# A nanobody interface on a Knr4/Smi1-like domain

A tryptophan on one strand of the target offers a broad aromatic surface beside a glycine-rich stretch of backbone. The target is a Knr4/Smi1-like domain-containing protein from Bacteroidota, and the binder is a 121-residue nanobody. Every structure here, like every gain, loss or unchanged result, is computed rather than measured.

Target sequence: MKVNEVIDLIKSTYPDSWFKEVNQEWIKEIESKYSELPKNLKTLYNQLGYGGIGPSHYAIHVLMEPEEIYDPLTAKELAGKLIVGDDFAGCCYAYDTQDNWQFGYIEHTGEFESLEGVYSDFIDFLRALATNEKE

Starting nanobody: QVQLQESGGGLVQAGGSLRLSCAASGRTSSIFSMGWFRQAPGKEREFVAAINWRVGSTNYADSVKGRFTISRDNAKNTVYLQMNSLKPEDTAVYYCAAKVFLGRGGFEDYWGQGTQVTVSS

Predicted starting complex, target first:
Amino acid sequence: MKVNEVIDLIKSTYPDSWFKEVNQEWIKEIESKYSELPKNLKTLYNQLGYGGIGPSHYAIHVLMEPEEIYDPLTAKELAGKLIVGDDFAGCCYAYDTQDNWQFGYIEHTGEFESLEGVYSDFIDFLRALATNEKE
Amino acid sequence: QVQLQESGGGLVQAGGSLRLSCAASGRTSSIFSMGWFRQAPGKEREFVAAINWRVGSTNYADSVKGRFTISRDNAKNTVYLQMNSLKPEDTAVYYCAAKVFLGRGGFEDYWGQGTQVTVSS
């Protein structure tokens, strides 16, 4: 499913979502500090932005650094993992910029686990989130 | 900064009702949502209910659907949790939470100190 189709699915499934435009200077800073973003992620930020899906179903972040979220010891262990979302319950989805932007998640315990073979990227996770709401 | 103050907890018999309140103060202009979480002794914190601050749509954990109702008063920056048909399994510390937009991108989460709810059998 293409990024624009996932965006349309999110908006139709969660009409009470609330999104804001992404600060492009922050994207440039991240690419300067780490490396170029995956193409689908850039497209998501450019066409959707960041914000909240539903009343509290999911929050989309703009590549938050671990120091912004975790205690200093946990943040040091998570160096290079950039947060793209959270489930409002303490688990975060992230990319590992030091391992080819591998998609994964960080449990509330602060350990990163790869989602290779489960979701191809954050956009694929968002598609699954929006599809599963249709009970 | 946002500060959250819970009230309304206490001891109640099974089948009874309680109403929790959470007042937000400080920089409340960018609140996206407010909600309730709970944590029983020896268990992980779990989601209970949330309300979208702008439109008032709600979301509930399956374990409380039909028994709990979340509501808001935007003029007072306050959220309420009406808890009916309480069970001993609802015994927990209930935490108010707010998710607030960051201007740079993302959210900041704020938590209250919690209020104890004890349901006796």

Numbering runs sequentially along each chain and follows no antibody scheme. Initially, all three binding loops (CDR1, CDR2 and CDR3) meet that tryptophan, target Trp18, through binder Phe32, Arg54 and Phe101 respectively. Each design is made from, and compared with, the best one so far, called the working design.

## The glycine-rich stretch and the Asp16 loop

The first design is F32Y+F107L. Binder Phe32 in CDR1 rests against target Trp18 and Gly52, while Phe107 in CDR3 covers target Gly51, Gly52, Ala59 and His61. The pair is predicted to bind far better and becomes the working design. Tyr32 keeps the ring contacts and hydrogen-bonds to the backbone of target Gly52 and Gly54, plausibly because glycines leave their main chain accessible to a hydroxyl. The backbones of binder Leu107 and Gly105 gain hydrogen bonds to target His61 and Val62 respectively. This comparison alone cannot divide the credit.

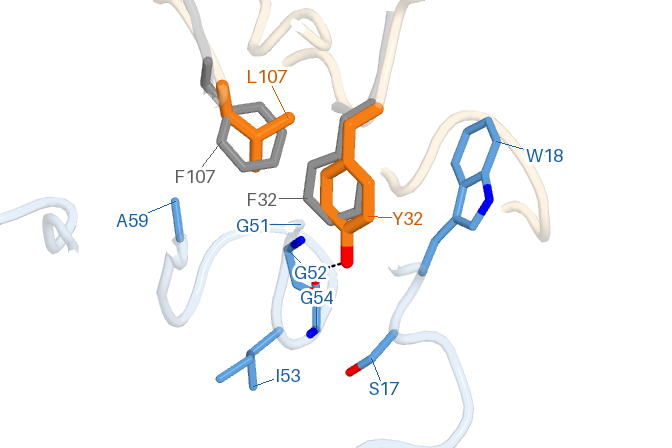
F32Y+F107L near target Trp18, Gly51, Gly52, Gly54 and Ala59, with old side chains gray, new ones orange and target residues blue. Only one of the repeated predictions is pictured each time, with dashes for its possible hydrogen bonds; the discussion ignores those that don't recur across predictions.

V55G removes a CDR2 side chain that leans on target Asp16. This design is predicted to bind better, and the substitution is kept. Gly55 hardly reaches Asp16, but binder Asn52 now lies against it, Ser33 meets target Pro55, and Tyr32 adds a hydrogen bond to the backbone of target Ile53. Although binder Ser57 and Asn59 lose some packing, glycine may let the loops settle more favorably.

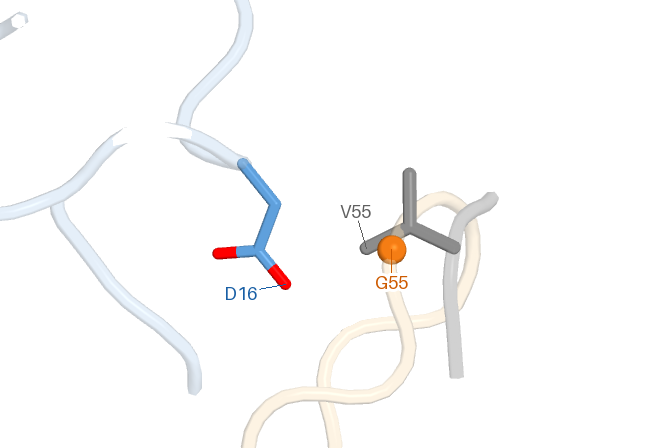
V55G beside target Asp16.

Y32I replaces the tyrosine that touches target Trp18 and Phe88 and bonds to the target backbone from Gly52 to Gly54. The variant is predicted to bind far worse and is set aside. It cannot be placed reliably on the target, so its contacts are unknown. Losing both the flat ring and the hydroxyl is a likely cause.

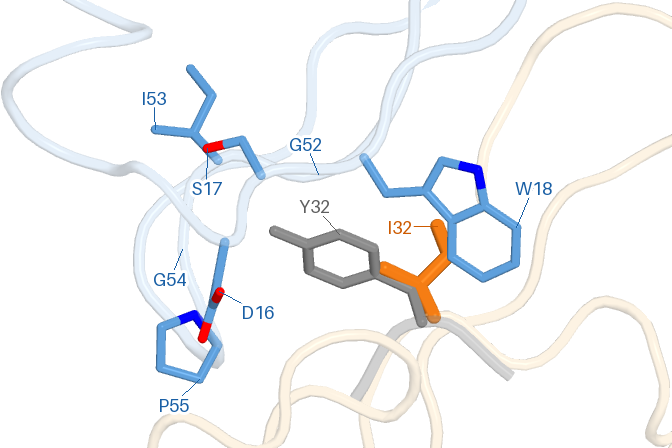
Y32I with target Trp18, Gly52, Ile53 and Gly54.

## Charged contacts and the CDR3 surface

In T58M+K99N, the original Thr58 only grazes target Pro55, whereas Lys99 forms a salt bridge with target Asp86 and lies along Phe88. The prediction is for far worse binding, and neither substitution is kept. No dependable bound arrangement emerges. Asparagine is short and neutral and cannot reproduce the salt bridge, though the methionine may also contribute.

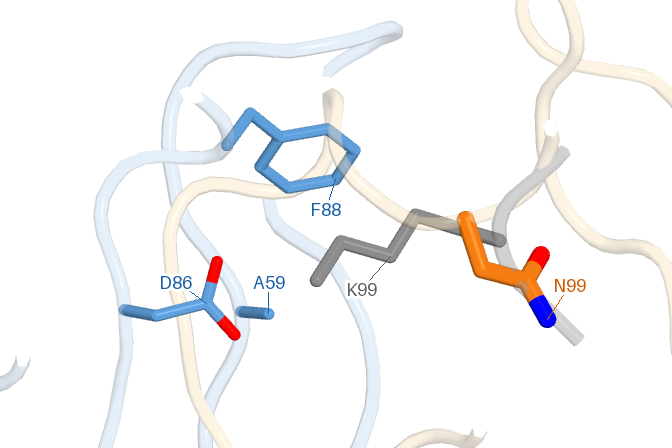
K99N, with the variant overlaid on the earlier design's pose, near target Ala59, Asp86 and Phe88.

L107F restores the starting residue where leucine contacts target Gly51 and Ala59 and bonds through its backbone to His61. The reversion is predicted to bind worse, so leucine stays. Phenylalanine touches all three residues but lacks the hydrogen bond, and binder Ser33 loses contact with target Pro55. The larger ring may hold the CDR3 backbone away from the target strand.

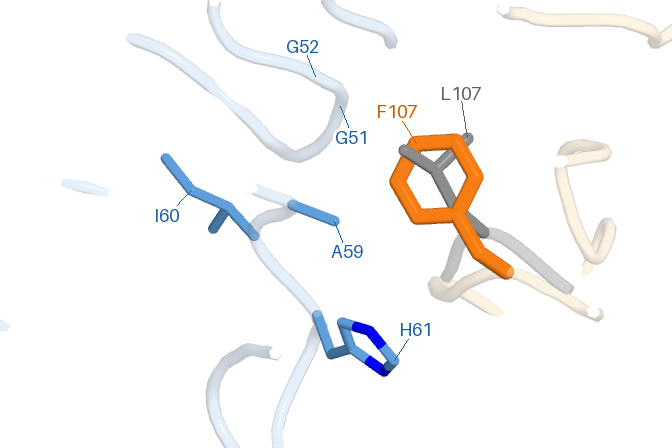
L107F against target Gly51, Gly52, Ala59 and His61.

Binder Arg104, changed in R104V, lies against target Trp26 and forms a salt bridge with Glu68. With valine there, the nanobody is predicted to bind far worse, and arginine is retained. Val104 scarcely reaches Glu68, and binder Tyr32 and Asn52 each lose a hydrogen bond to the target backbone. This acidic, helical edge of the site appears to suit a long, positive side chain.

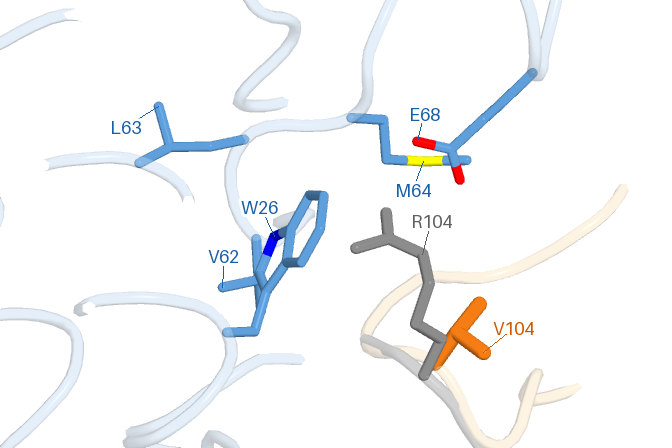
R104V near target Trp26, Val62, Met64 and Glu68.

## Around target Trp18 and Pro55

G56F+F101M alters two loops. The backbone of binder Gly56 bonds to target Asp16, and Phe101 sits among target Trp18, Lys20, Tyr50 and Gly51. Predicted binding is worse, and the design is dropped. Phe56 keeps the backbone bond, but Met101 no longer touches Tyr50, and binder Asn52 loses hydrogen bonds to target Asp16 and Gly54. Either reduced aromatic packing or a disturbed CDR2 turn could be responsible.

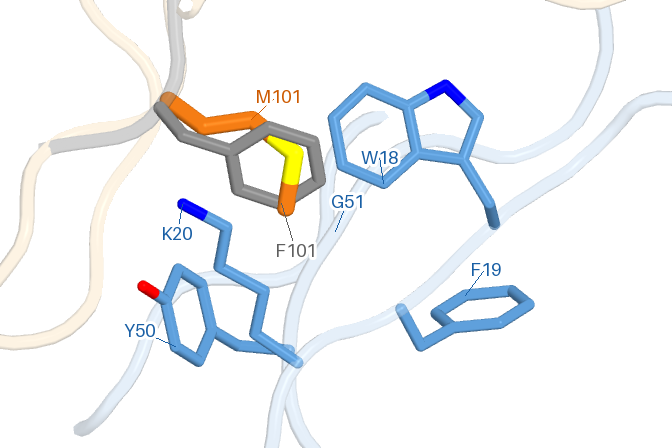
F101M among target Trp18, Lys20, Tyr50 and Gly51.

R54W+T58Y puts aromatic rings in place of Arg54, which rests on target Trp18, and Thr58, at the margin of target Pro55. The combination is predicted to bind worse and is not adopted. The new residues make much the same contacts as the old, while binder Tyr32 loses its bond to target Ile53 and its contact with Phe88, and binder Asn52 its bond to target Gly54. The added bulk may shift neighboring residues without gaining anything.

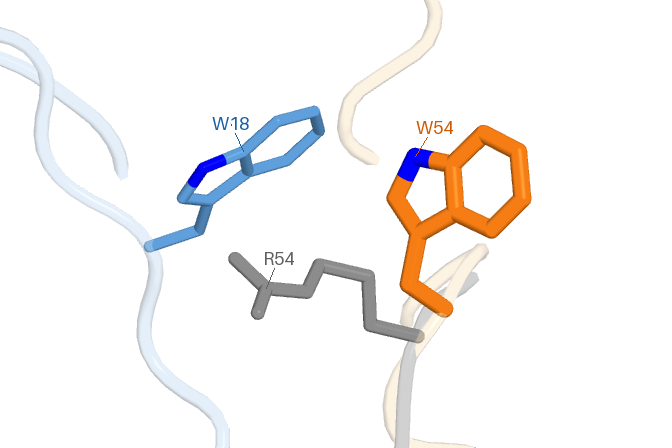
R54W beside target Trp18.

In S29D+I51R, binder Ser29 has no lasting target contact, and Ile51 only brushes target Pro55. This design is predicted to bind better and becomes the working design. Asp29 just reaches target Trp18, and Arg51 remains marginal to Pro55. Elsewhere, binder Ser57 gains packing against target Asp16 and Pro55, and Leu107 trades target Ala59 for His61. Binder Arg104 leaves target Trp26, and Asn52 loses its bond to target Gly54. These mixed changes do not clearly explain the gain.

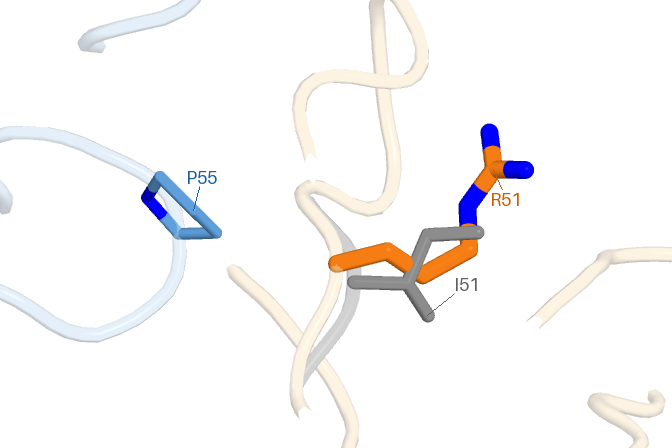
I51R beside target Pro55.

## The central strands and target Phe88

L107F is now made in the new working design, where leucine touches target Gly51 and His61 and bonds to the latter through its backbone. Phenylalanine is again predicted to bind worse and is rejected. It adds contacts with target Gly52 and Ala59 but once more lacks the His61 hydrogen bond, suggesting that backbone positioning matters more here than broader coverage.

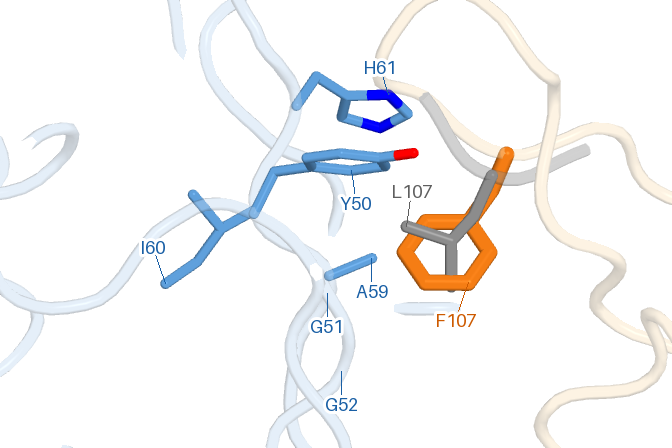
L107F near target Tyr50, Gly51, Gly52, Ala59 and His61.

K99L changes only the lysine that pairs with target Asp86 and contacts Phe88. The result is worse predicted binding, so Lys99 remains. Leucine preserves the Phe88 contact but cannot form the salt bridge, and packing shifts at binder Tyr32, Ser57 and Leu107. As with the asparagine variant, the missing positive charge is a plausible cause.

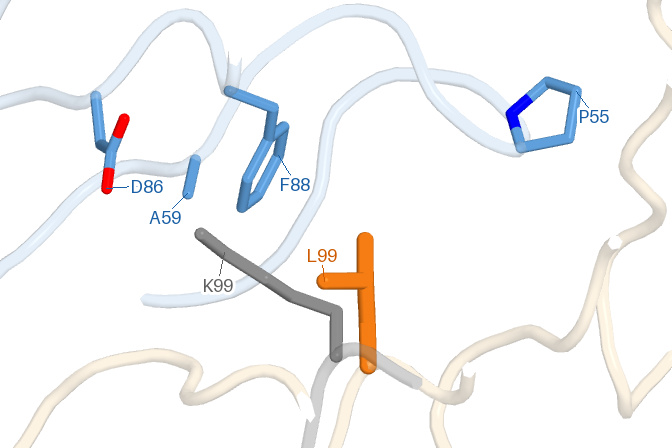
K99L with target Pro55, Ala59, Asp86 and Phe88.

Y32V substitutes a small branched residue for the tyrosine, which now touches target Ser17, Trp18 and Phe88 besides bonding to the glycine-rich stretch. This design is predicted to bind far worse and is discarded. Val32 only skims target Trp18 and Gly52 and makes none of those hydrogen bonds. New packing by binder Phe37, Lys99 and Arg104 does not compensate. Together with Y32I, this suggests that a branched aliphatic side chain cannot replace tyrosine's reach and polar tip.

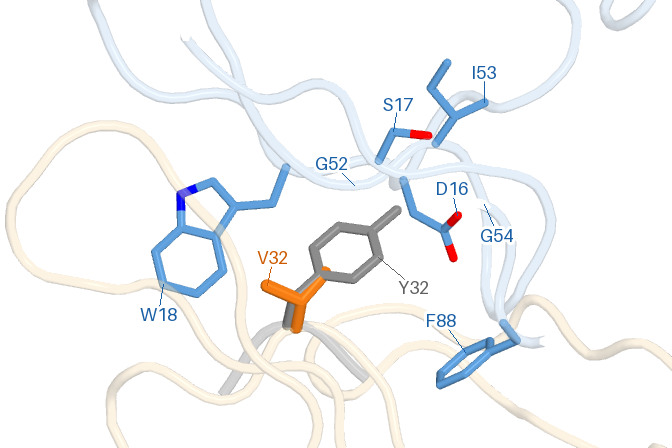
Y32V near target Ser17, Trp18, Gly52, Gly54 and Phe88.

## The CDR2 and CDR3 flanks

G103W+L107Q replaces Gly103, at the fringe of target Trp26, and Leu107, which lies against target Gly51 and His61. Far worse binding is predicted, and the working design stands. The bound arrangement is too uncertain to assign contacts. Tryptophan may crowd the CDR3 turn, or polar glutamine may suit leucine's position poorly, but the effects cannot be separated.

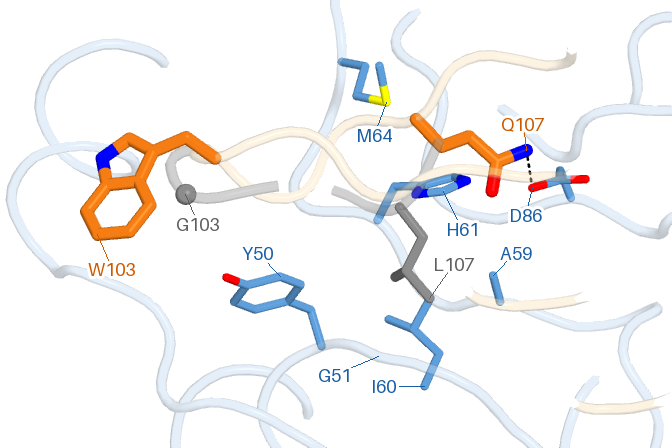
G103W+L107Q near target Tyr50, Gly51, Ala59, His61 and Met64.

In I31A+S57I, binder Ile31 has only a glancing contact with target Trp18. Ser57 touches target Asp16 and Pro55 and bonds to Asp16 through both backbone and side chain. The pair is predicted to bind far worse and is not carried forward. Ala31 remains peripheral, while Ile57 touches Asp16 without either hydrogen bond. A nonpolar group beside that carboxylate is the likelier cause, although neither substitution is tested alone.

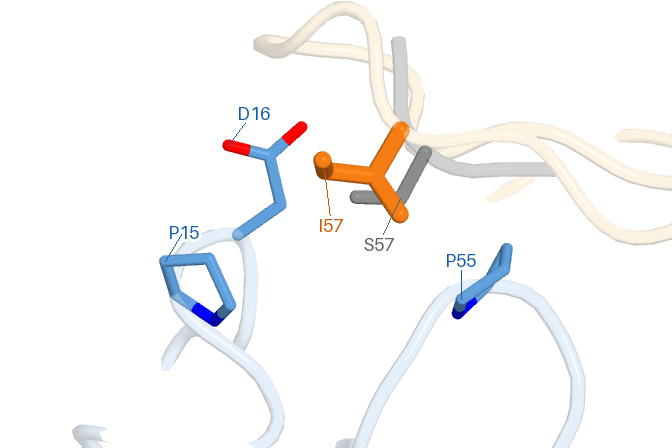
S57I beside target Pro15, Asp16 and Pro55.

N59R+G105M changes Asn59, which bonds to target Ser56 and contacts His57, and Gly105, whose backbone pairs with that of target Val62. The design is predicted to bind worse and is set aside. Both positions keep their contacts, with Arg59 adding a bond to the Ser56 backbone and Met105 reaching target Trp26 and Glu68. However, binder Leu102 loses its backbone bond to target Tyr50, and Leu107 its packing against target His61. The longer side chains may gain local contacts at the expense of overall fit.

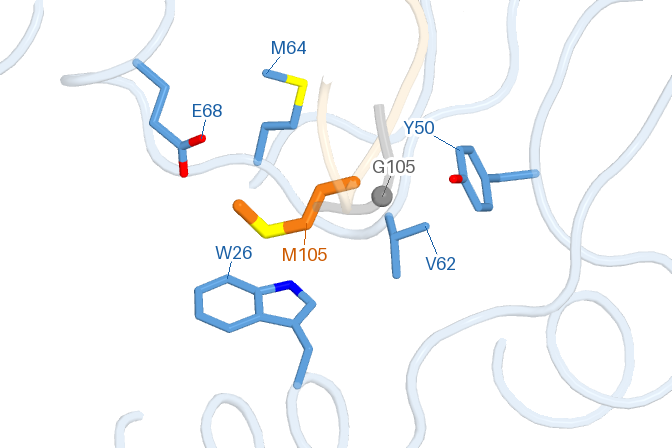
G105M near target Trp26, Tyr50, Val62 and Glu68.

R54W+G105M again replaces the arginine on target Trp18 and the glycine paired with target Val62. Predicted binding is about the same, and the working design is unchanged. Trp54 only grazes target Asp16 and Trp18. Met105 keeps the backbone bond and contacts target Trp26 and Val62, while binder Arg104 gains a salt bridge with target Glu29, so gains may offset losses. The bond from binder Leu102 to target Tyr50 disappears here too, making its loss an incomplete explanation for the preceding result.

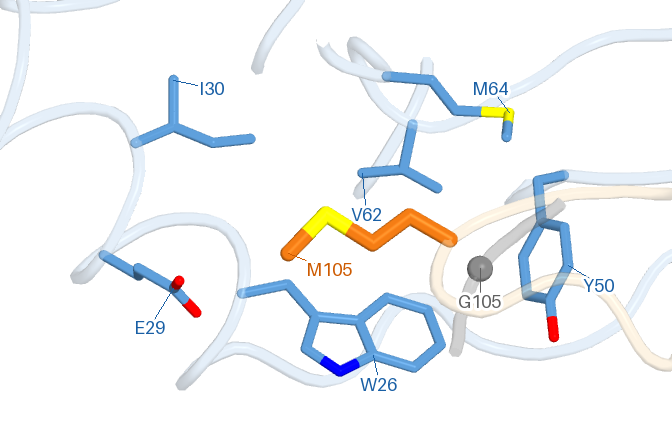
G105M with target Trp26, Glu29, Tyr50 and Val62.

## The whole interface

The best design overall carries S29D+F32Y+I51R+V55G+F107L. It is predicted to bind far better than the starting nanobody, and its interface is modelled with confidence.

Final nanobody: QVQLQESGGGLVQAGGSLRLSCAASGRTDSIYSMGWFRQAPGKEREFVAARNWRGGSTNYADSVKGRFTISRDNAKNTVYLQMNSLKPEDTAVYYCAAKVFLGRGGLEDYWGQGTQVTVSS

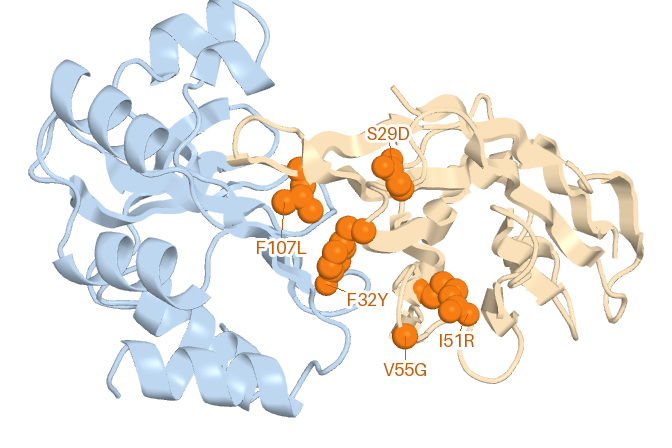
The final complex, with the target pale blue, the binder pale orange and side chains that differ from the start as orange spheres.

The predictions favor a binder that combines aromatic packing around target Trp18 with hydrogen bonds to the nearby backbone. Tyrosine at binder position 32 does both, and Phe101 extends the packing toward target Tyr50. In CDR3, leucine is favored over phenylalanine at 107, apparently because it permits a backbone bond to target His61. Long, positive side chains are favored at 99, opposite target Asp86, and at 104, although Arg104 is not among the final model's steady contacts. In CDR2, the target's Asp16 loop appears to suit small residues, with glycine at 55 and a hydrogen-bonding serine at 57. Binder Asp29 and Arg51 are supported only as a pair.

The predictions argue against branched aliphatic residues at binder positions 32, 99 and 104, and against phenylalanine at 107. With less certainty, because those substitutions come in pairs, they also disfavor a nonpolar residue at 57 and bulky replacements for Gly56 or Gly103. Added bulk at the edges brings no predicted gain in the combinations tried, even where it creates new contacts.